# Minibinder variants against a bacterial Ap4A hydrolase

A phenylalanine set in a helix, with alanines beside it and charged residues farther along, marks this site on a bacterial diadenosine tetraphosphate (Ap4A) hydrolase of the HIT family. The binder is a 74-residue minibinder.

Target sequence: MSILSPAWSLHPQLAKDTIDIGDLPLSRVLVIKDANYPWLLLVPRRPEVADIIDLDEVALAQLTTEIARVGRALKEVTRCDKLNVAALGNVVPQLHVHVIARRKTDAAWPRPVWGHVPPLDHDPTEVDAFIKALRRRIWLASD

Starting binder: MTHEEYVELNREENLRGLKKVAKSPRRWGAAYDEKYGIDIFVQPTRDKNGKRIVRLTAFNDKGSAEMTIPLPNN

Structure prediction before any mutation:
């Protein structure tokens, strides 16, 4: 029985809350629309994946590699004090991994970023430059 | 040109950017200088003594330099 899997699509709420900045072999990489924190998501492009255990071993290893690649780029761009990495989210069941640049001066330090201040709109020019800096390190930095 | 020399060459423009971010402490700034291939990122932070500052980092894959100002009192 050959049943074609549905094409993967980004959950509508994630699409609404983010700016798409490109695809790695497994994950779509996104920037959260909240200028309080430099905040990325990785969403594995696999249908019917809610938790990391729904990925096979090859995909899970690839996701880990991609988290590290994105995290390295984010730290280089922001010079943050620490990265937070979390697969948190009950409202959106589609697996998405947060990668957040944390600073001791940010609005939520030392707590997780959720629930502390209202989201702050990005300046369009500044977020574009930030995205381009990330893209240069994630996709254009060979070797 | 070293990244330190870049920061000094562009001191007035960089200072204006730092002052803009200083007025919005929950905000960061970013820019790209195409002439030199240098990314710029600006954000509130603290120095090694814990004093609040705004820091500008000028960087690429070959190195980086920074400049800072204290956060204003008001």
């Amino acid at each position: 029985m050959s049943i074609l899997s549905p094409a993967w699509s980004l959950h509508p709420q994630l699409a609404k809350d983010t700016i798409d900045i490109g695809d790695l072999p497994l994950s779509r990489v996104l920037v959260i629309k909240d200028a309080n924190y430099p905040w990325l998501l990785l969403v594995p492009r696999r249908p019917e994946v809610a938790d990391i255990i729904d990925l096979d071993e090859v995909a899970l290893a690839q996701l880990t590699t991609e988290i590290a690649r994105v995290g390295r780029a984010l730290k280089e761009v922001t010079r943050c004090d620490k990265l937070n990495v979390a697969a948190l989210g009950n409202v959106v069941p589609q697996l998405h991994v947060h990668v957040i640049a944390r600073r001791k001066t940010d609005a939520a330090w030392p707590r997780p970023v959720w629930g502390h201040v209202p989201p702050l709109d990005h300046d369009p020019t500044e977020v574009d430059a930030f995205i381009k800096a990330l893209r240069r390190r994630i996709w254009l930095a060979s070797d | 040109m070293t990244h330190e020399e870049y920061v000094e060459l562009n001191r007035e423009e960089n200072l204006r950017g730092l002052k803009k971010v200083a007025k919005s402490p929950r905000r960061w700034g970013a820019a790209y200088d195409e002439k030199y291939g240098i990314d710029i990122f600006v954000q509130p932070t603290r120095d090694k003594n814990g004093k609040r500052i705004v820091r500008l980092t000028a960087f690429n894959d070959k190195g980086s330099a920074e400049m800072t100002i204290p956060l204003p009192n008001n």

All structures and binding outcomes here are computed predictions, not measurements. Each mutant is made from the template, the best design so far, and compared with it. The first template is the starting binder, which cannot be placed reliably on the target. Residues belong to the binder unless marked as the target's.

## 1. Gly29Tyr

Against the target, the Gly29Tyr form is predicted to perform on a par with the template. The tyrosine, in the first strand, rests against target Glu126, whereas the glycine has no dependable placement to compare. The contact brings no clear advantage, and Gly29 stays.

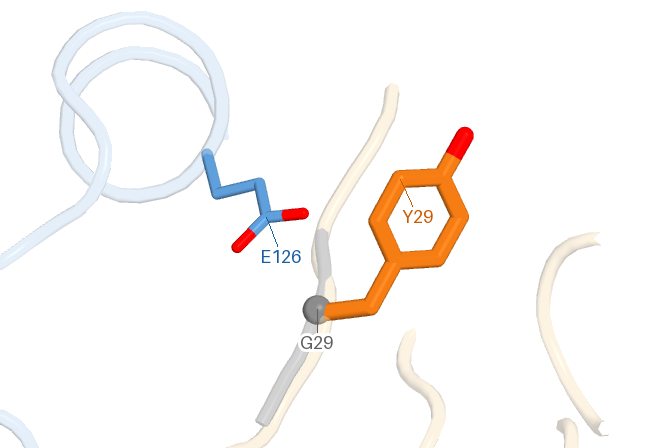
Gly29Tyr near target Glu126, with the old side chain in gray, the new one in orange and the target in blue. The close-ups each come from a single predicted structure, whose polar contacts are dashed; only those that persist from model to model count as bonds in the text.

## 2. Trp28Ala

Trp28Ala likely disfavors complex formation. It strips a large aromatic ring from the first strand, but neither form settles into a trustworthy pose, so contacts cannot explain the decline. Trp28 is kept.

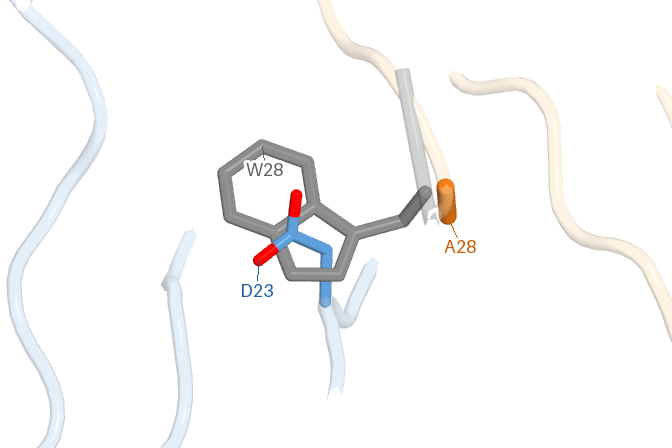
Trp28Ala near target Asp23, with the old binder laid onto the new pose.

## 3. Gln43Trp+Pro44Arg

For Gln43Trp+Pro44Arg, predicted binding is greatly improved relative to the template. A well-defined complex appears. In the second strand, Trp43 lies against target Pro38 and Arg103 and hydrogen-bonds to the backbone of target Thr78, while Arg44 forms a salt bridge with target Glu126.

Removing proline may also make the strand more regular, though this mutant alone cannot separate the replacements. It becomes the template.

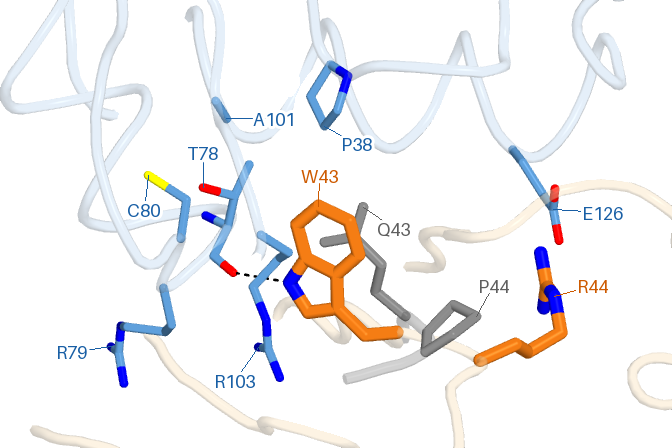
Gln43Trp+Pro44Arg with target residues including Pro38, Thr78, Arg103 and Glu126.

## 4. Trp43Gln

Modelled engagement of the target by the Trp43Gln variant intensifies. Glutamine gives up target Pro38 but keeps the contact with target Arg103 and the hydrogen bond to target Thr78. Elsewhere, Lys20 gains a salt bridge with target Glu126, and the Arg44 backbone bonds to target Thr105. Thr45 loses its bond to that threonine, and Arg27 leaves target Asp106 and Ala107.

This new template differs from the start only by Pro44Arg, so that replacement is sufficient for the large predicted gain.

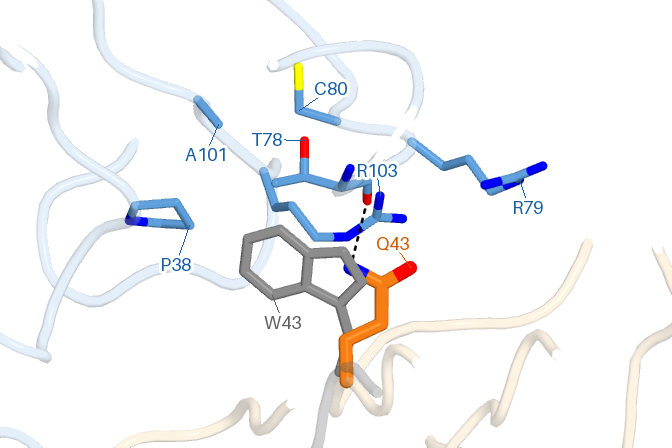
Trp43Gln with target residues including Pro38, Thr78 and Arg103.

## 5. Arg26Lys

The Arg26Lys form is predicted to perform far worse than the template. Arg26, in a loop, lies along target Ala35, Leu120 and Asp123 and hydrogen-bonds to the backbone of target Asp121. Lysine loses both aspartate contacts and pairs with target Glu126 instead. Positive charge alone seems insufficient here; arginine's reach and flat guanidinium group may matter.

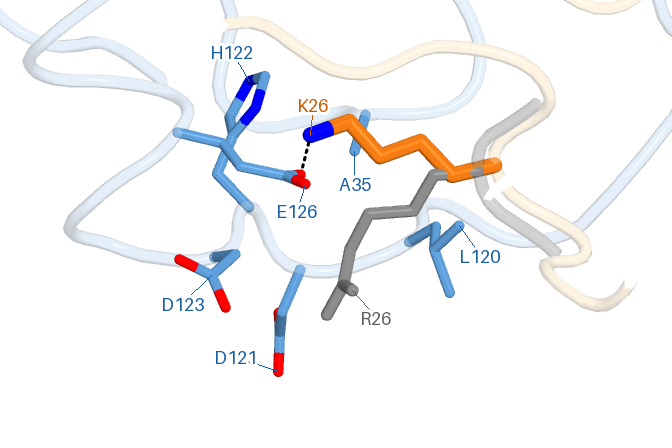
Arg26Lys with target Ala35, Leu120, Asp121, His122, Asp123 and Glu126.

## 6. Arg26Pro+Thr57Lys

Arg26Pro+Thr57Lys is expected to strongly disfavor complex formation. The binder no longer has a reliable position. Proline cannot reproduce the long reach of Arg26, and in the third strand, where Thr57 touches target Arg79, lysine could bring like charges together. Either replacement might be responsible, and neither is kept.

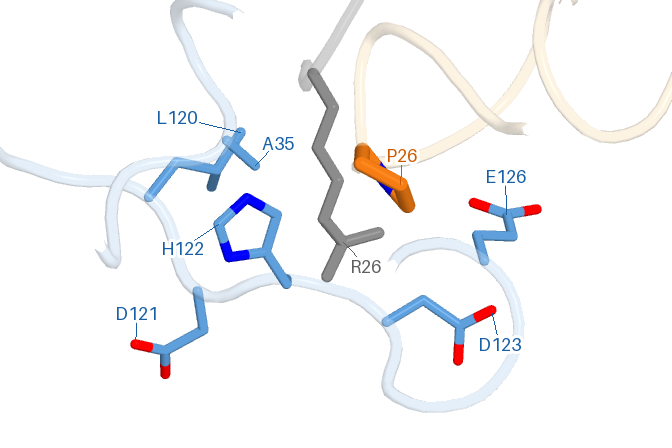
Arg26Pro with target residues including Ala35, Leu120, Asp121 and Asp123.

## 7. Asp39Asn+Phe59Leu

With Asp39Asn+Phe59Leu, computed binding is sharply weakened. In the template, Asp39 of the second strand touches target Ala133 and forms salt bridges with target Arg136 and Arg137, while Phe59 of the third strand covers target Val77 and Arg137. The mutant's pose is uncertain. Lost charge, a smaller hydrophobic surface or both could be the cause.

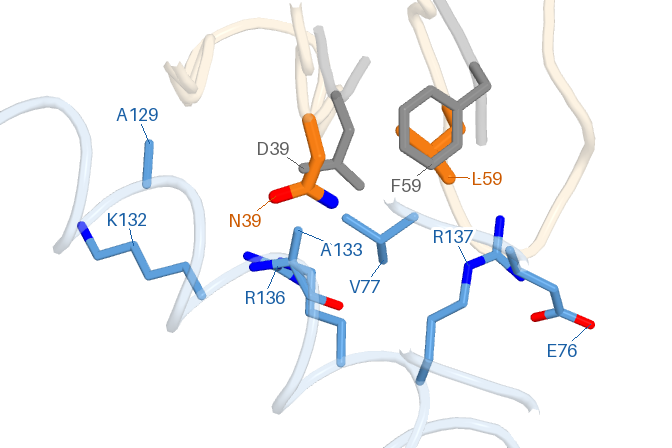
Asp39Asn+Phe59Leu with target residues including Val77, Ala133, Arg136 and Arg137.

## 8. Ala30Leu

Predicted engagement by the Ala30Leu variant wanes steeply. Ala30, in the first strand, fits against target Ala129 and Phe130, and with leucine no convincing complex forms. The strand probably runs too close to the target helix to admit a larger side chain, even a hydrophobic one.

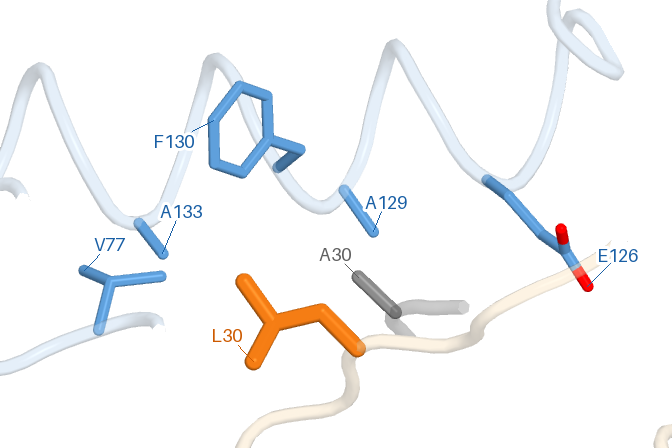
Ala30Leu with target Val77, Glu126, Ala129, Phe130 and Ala133.

## 9. Thr45Ser

The Thr45Ser form is predicted to perform about as well as the template. Both side chains offer a hydroxyl from the second strand, and both residues hydrogen-bond to target Arg103. Gln43 gains a bond to that arginine, while Arg46 loses touch with target Thr105. The threonine methyl appears dispensable, but the template stays as it is.

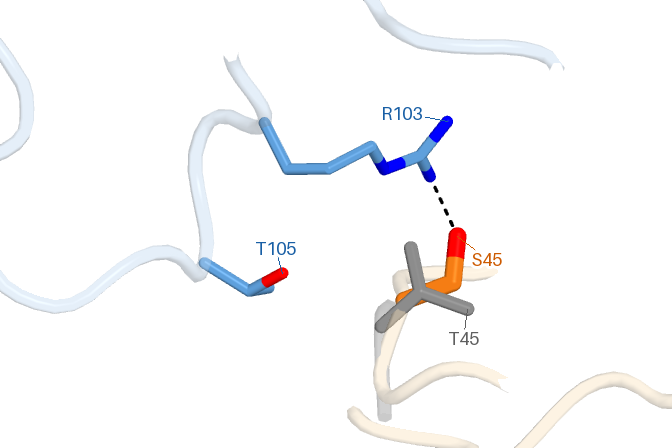
Thr45Ser with target Arg103 and Thr105.

## 10. Asp39Ser

Asp39Ser likely disfavors complex formation, by a wide margin. Serine is shorter and neutral, so it cannot form salt bridges with target Arg136 and Arg137, and the pose becomes unreliable. This single replacement points to a need for negative charge at position 39, which also fits the earlier mutant carrying asparagine.

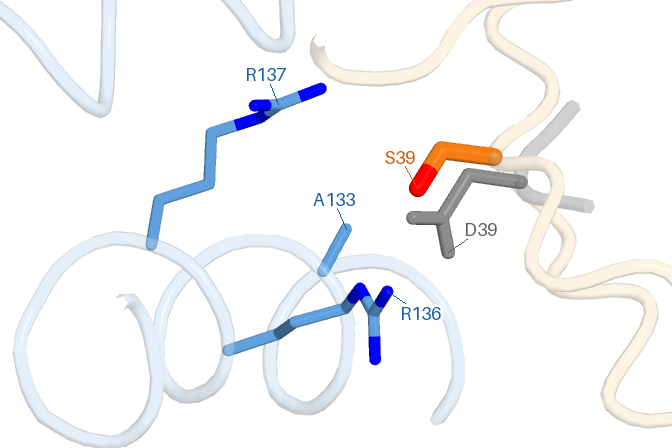
Asp39Ser with target Ala133, Arg136 and Arg137.

## 11. Arg27Pro

For Arg27Pro, predicted binding is improved relative to the template. This loop position trades a hydrogen bond to the backbone of target Thr105 for packing against target Asn36. Proline restricts the backbone and may hold its neighbors, Arg26 and Trp28, in a shape that suits the target. The replacement is carried forward.

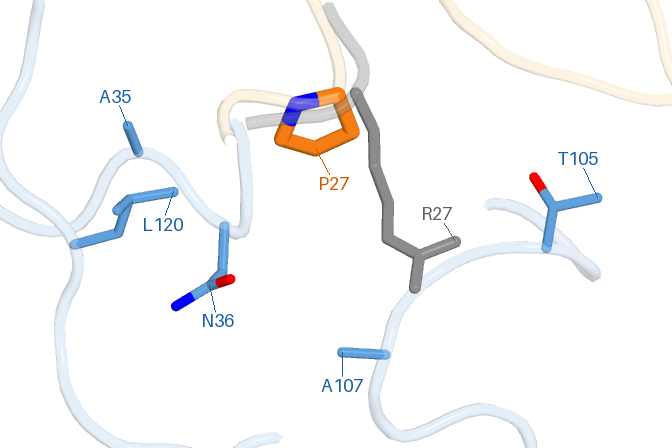
Arg27Pro with target Ala35, Asn36, Thr105, Ala107 and Leu120.

## 12. Pro27Leu

Modelled engagement by the Pro27Leu variant falls far below the template's. Leucine leaves target Asn36 and meets target Asp106, an unpromising partner for a hydrocarbon. Since proline outranks both arginine and leucine, its compact, rigid ring probably counts for more than hydrophobicity.

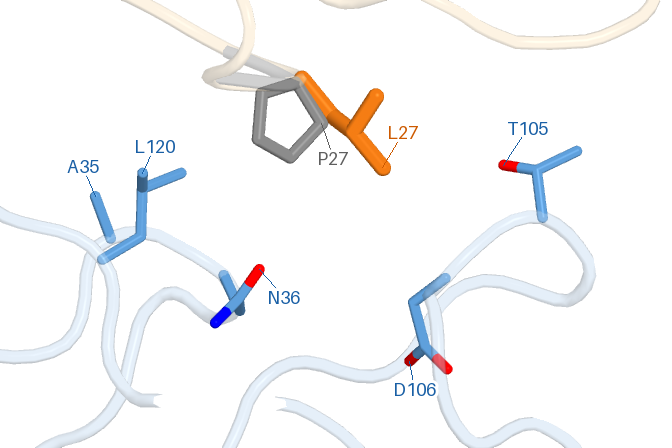
Pro27Leu with target Ala35, Asn36, Thr105, Asp106 and Leu120.

## 13. Arg26Tyr

Against the target, the Arg26Tyr form is predicted to perform much worse than the template. Yet tyrosine keeps arginine's contacts with target Ala35, Leu120, His122 and Asp123, along with the bond to the backbone of target Asp121, so these do not explain the drop. Nearby, Pro27 gains target Ala35 and Trp28 loses target Tyr37. That shift, or the loss of charge in an acidic neighborhood, may contribute.

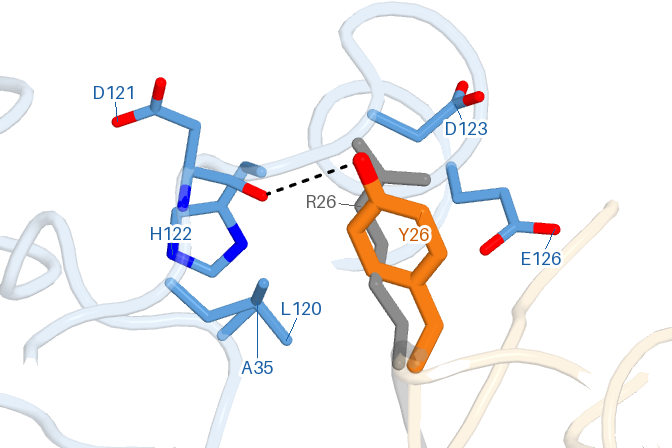
Arg26Tyr with target Ala35, Leu120, Asp121, His122, Asp123 and Glu126.

## 14. Gly29Glu+Ala30Glu

Gly29Glu+Ala30Glu is expected to heavily disfavor complex formation. In the template, Gly29 just grazes target Glu126 and Ala30 sits against target Ala129 and Phe130; the mutant has no dependable placement. Repulsion between glutamates is plausible at position 29, as are crowding and buried charge at position 30, but their shares cannot be separated.

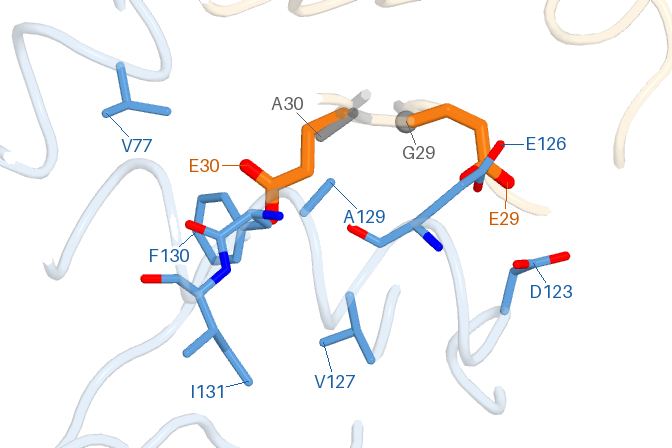
Gly29Glu+Ala30Glu laid onto the earlier design's pose, with target residues including Glu126, Ala129 and Phe130.

## 15. Arg26Leu

With Arg26Leu, computed binding is weakened relative to the template. Leucine still meets target Leu120 and Asp123 but loses target Ala35 and His122 and the bond to target Asp121. It seems to stand in for only part of arginine's long side chain. The contacts leave unclear why it costs less than lysine or tyrosine.

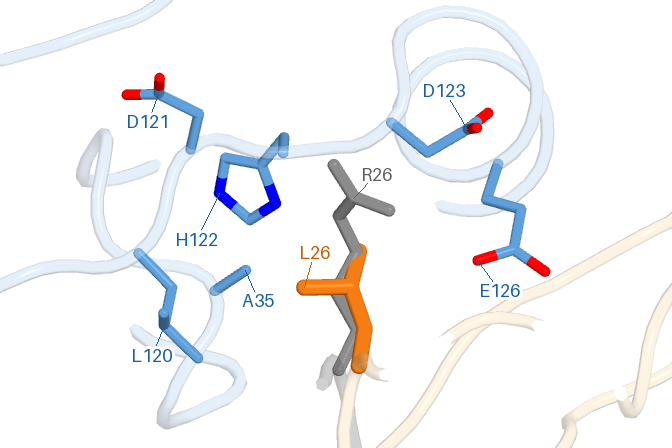
Arg26Leu with target Ala35, Leu120, Asp121, His122, Asp123 and Glu126.

## 16. Gly17Phe+Arg46Leu

Predicted engagement by the Gly17Phe+Arg46Leu variant strengthens. Gly17, in the first helix, makes no consistent target contact, whereas phenylalanine reaches target Glu126. In the second strand, Leu46 rests on target Thr105 just as arginine does. Extra packing or a steadier helix could help, but neither replacement is tested alone. Both enter the template.

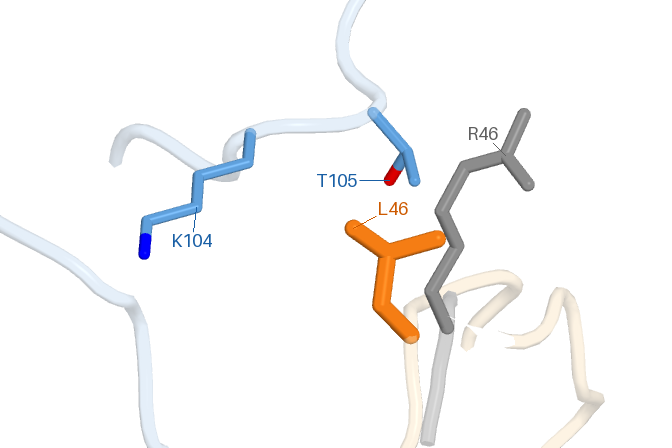
Arg46Leu with target Lys104 and Thr105.

## 17. Arg26Tyr+Phe59Tyr

The Arg26Tyr+Phe59Tyr form is predicted to perform far worse than the template. Tyr26 keeps arginine's packing partners but lacks the bond to target Asp121, while Pro25 loses target Leu120 and Trp28 again loses target Tyr37. Tyr59, like phenylalanine, covers target Val77 and Arg137. Arg26Tyr is very costly by itself in mutant 13, so the effect of the hydroxyl at position 59 remains unknown.

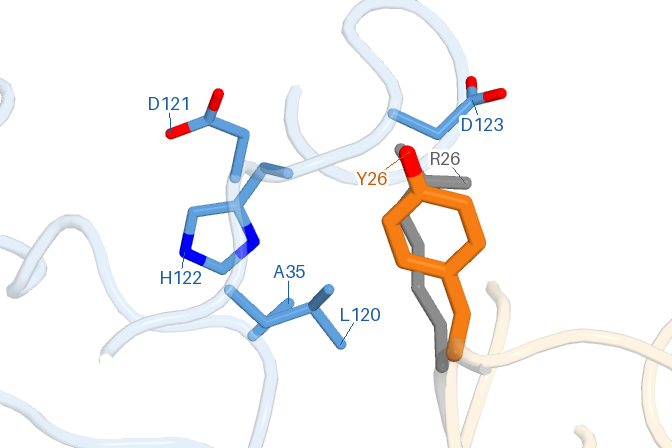
Arg26Tyr with target Ala35, Leu120, Asp121, His122 and Asp123.

## The resulting design

The best design overall is mutant 16, which is the starting binder with Gly17Phe+Arg27Pro+Pro44Arg+Arg46Leu. It is predicted to bind far better than the start, and its interface is modelled with confidence.

Final binder: MTHEEYVELNREENLRFLKKVAKSPRPWGAAYDEKYGIDIFVQRTLDKNGKRIVRLTAFNDKGSAEMTIPLPNN

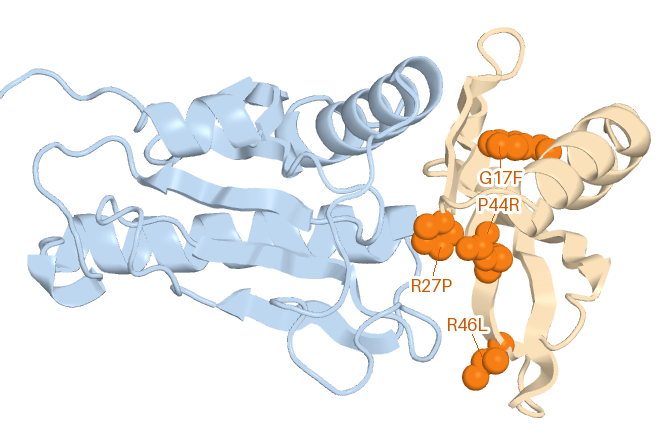
The whole final complex, with the target in pale blue, the binder in pale orange and side chains that differ from the start as orange spheres.

## What this target wants from a binder

The predictions favor a loop with arginine at position 26, reaching along target Leu120 to Asp123, followed by a rigid proline at 27. They favor tryptophan over alanine at 28, where the final model has it bonded to the backbone of target Ala35 and nestled among target Tyr37, Pro38, His122 and Phe130. Along the target helix, they call for a small residue at 30 and an acid at 39, facing target Arg136 and Arg137.

In the second strand, glutamine is preferred to tryptophan at 43, and arginine strongly to proline at 44, whose final contact is a backbone hydrogen bond to target Thr105. Threonine or serine serves at 45, and Phe17 and Leu46 are favored as a pair. Phe41 and Phe59 supply aromatic packing around target Val77, though their individual worth is untested.

The predictions argue against replacing Arg26, even with lysine, and against leucine at 27, bulk at 30 or loss of charge at 39.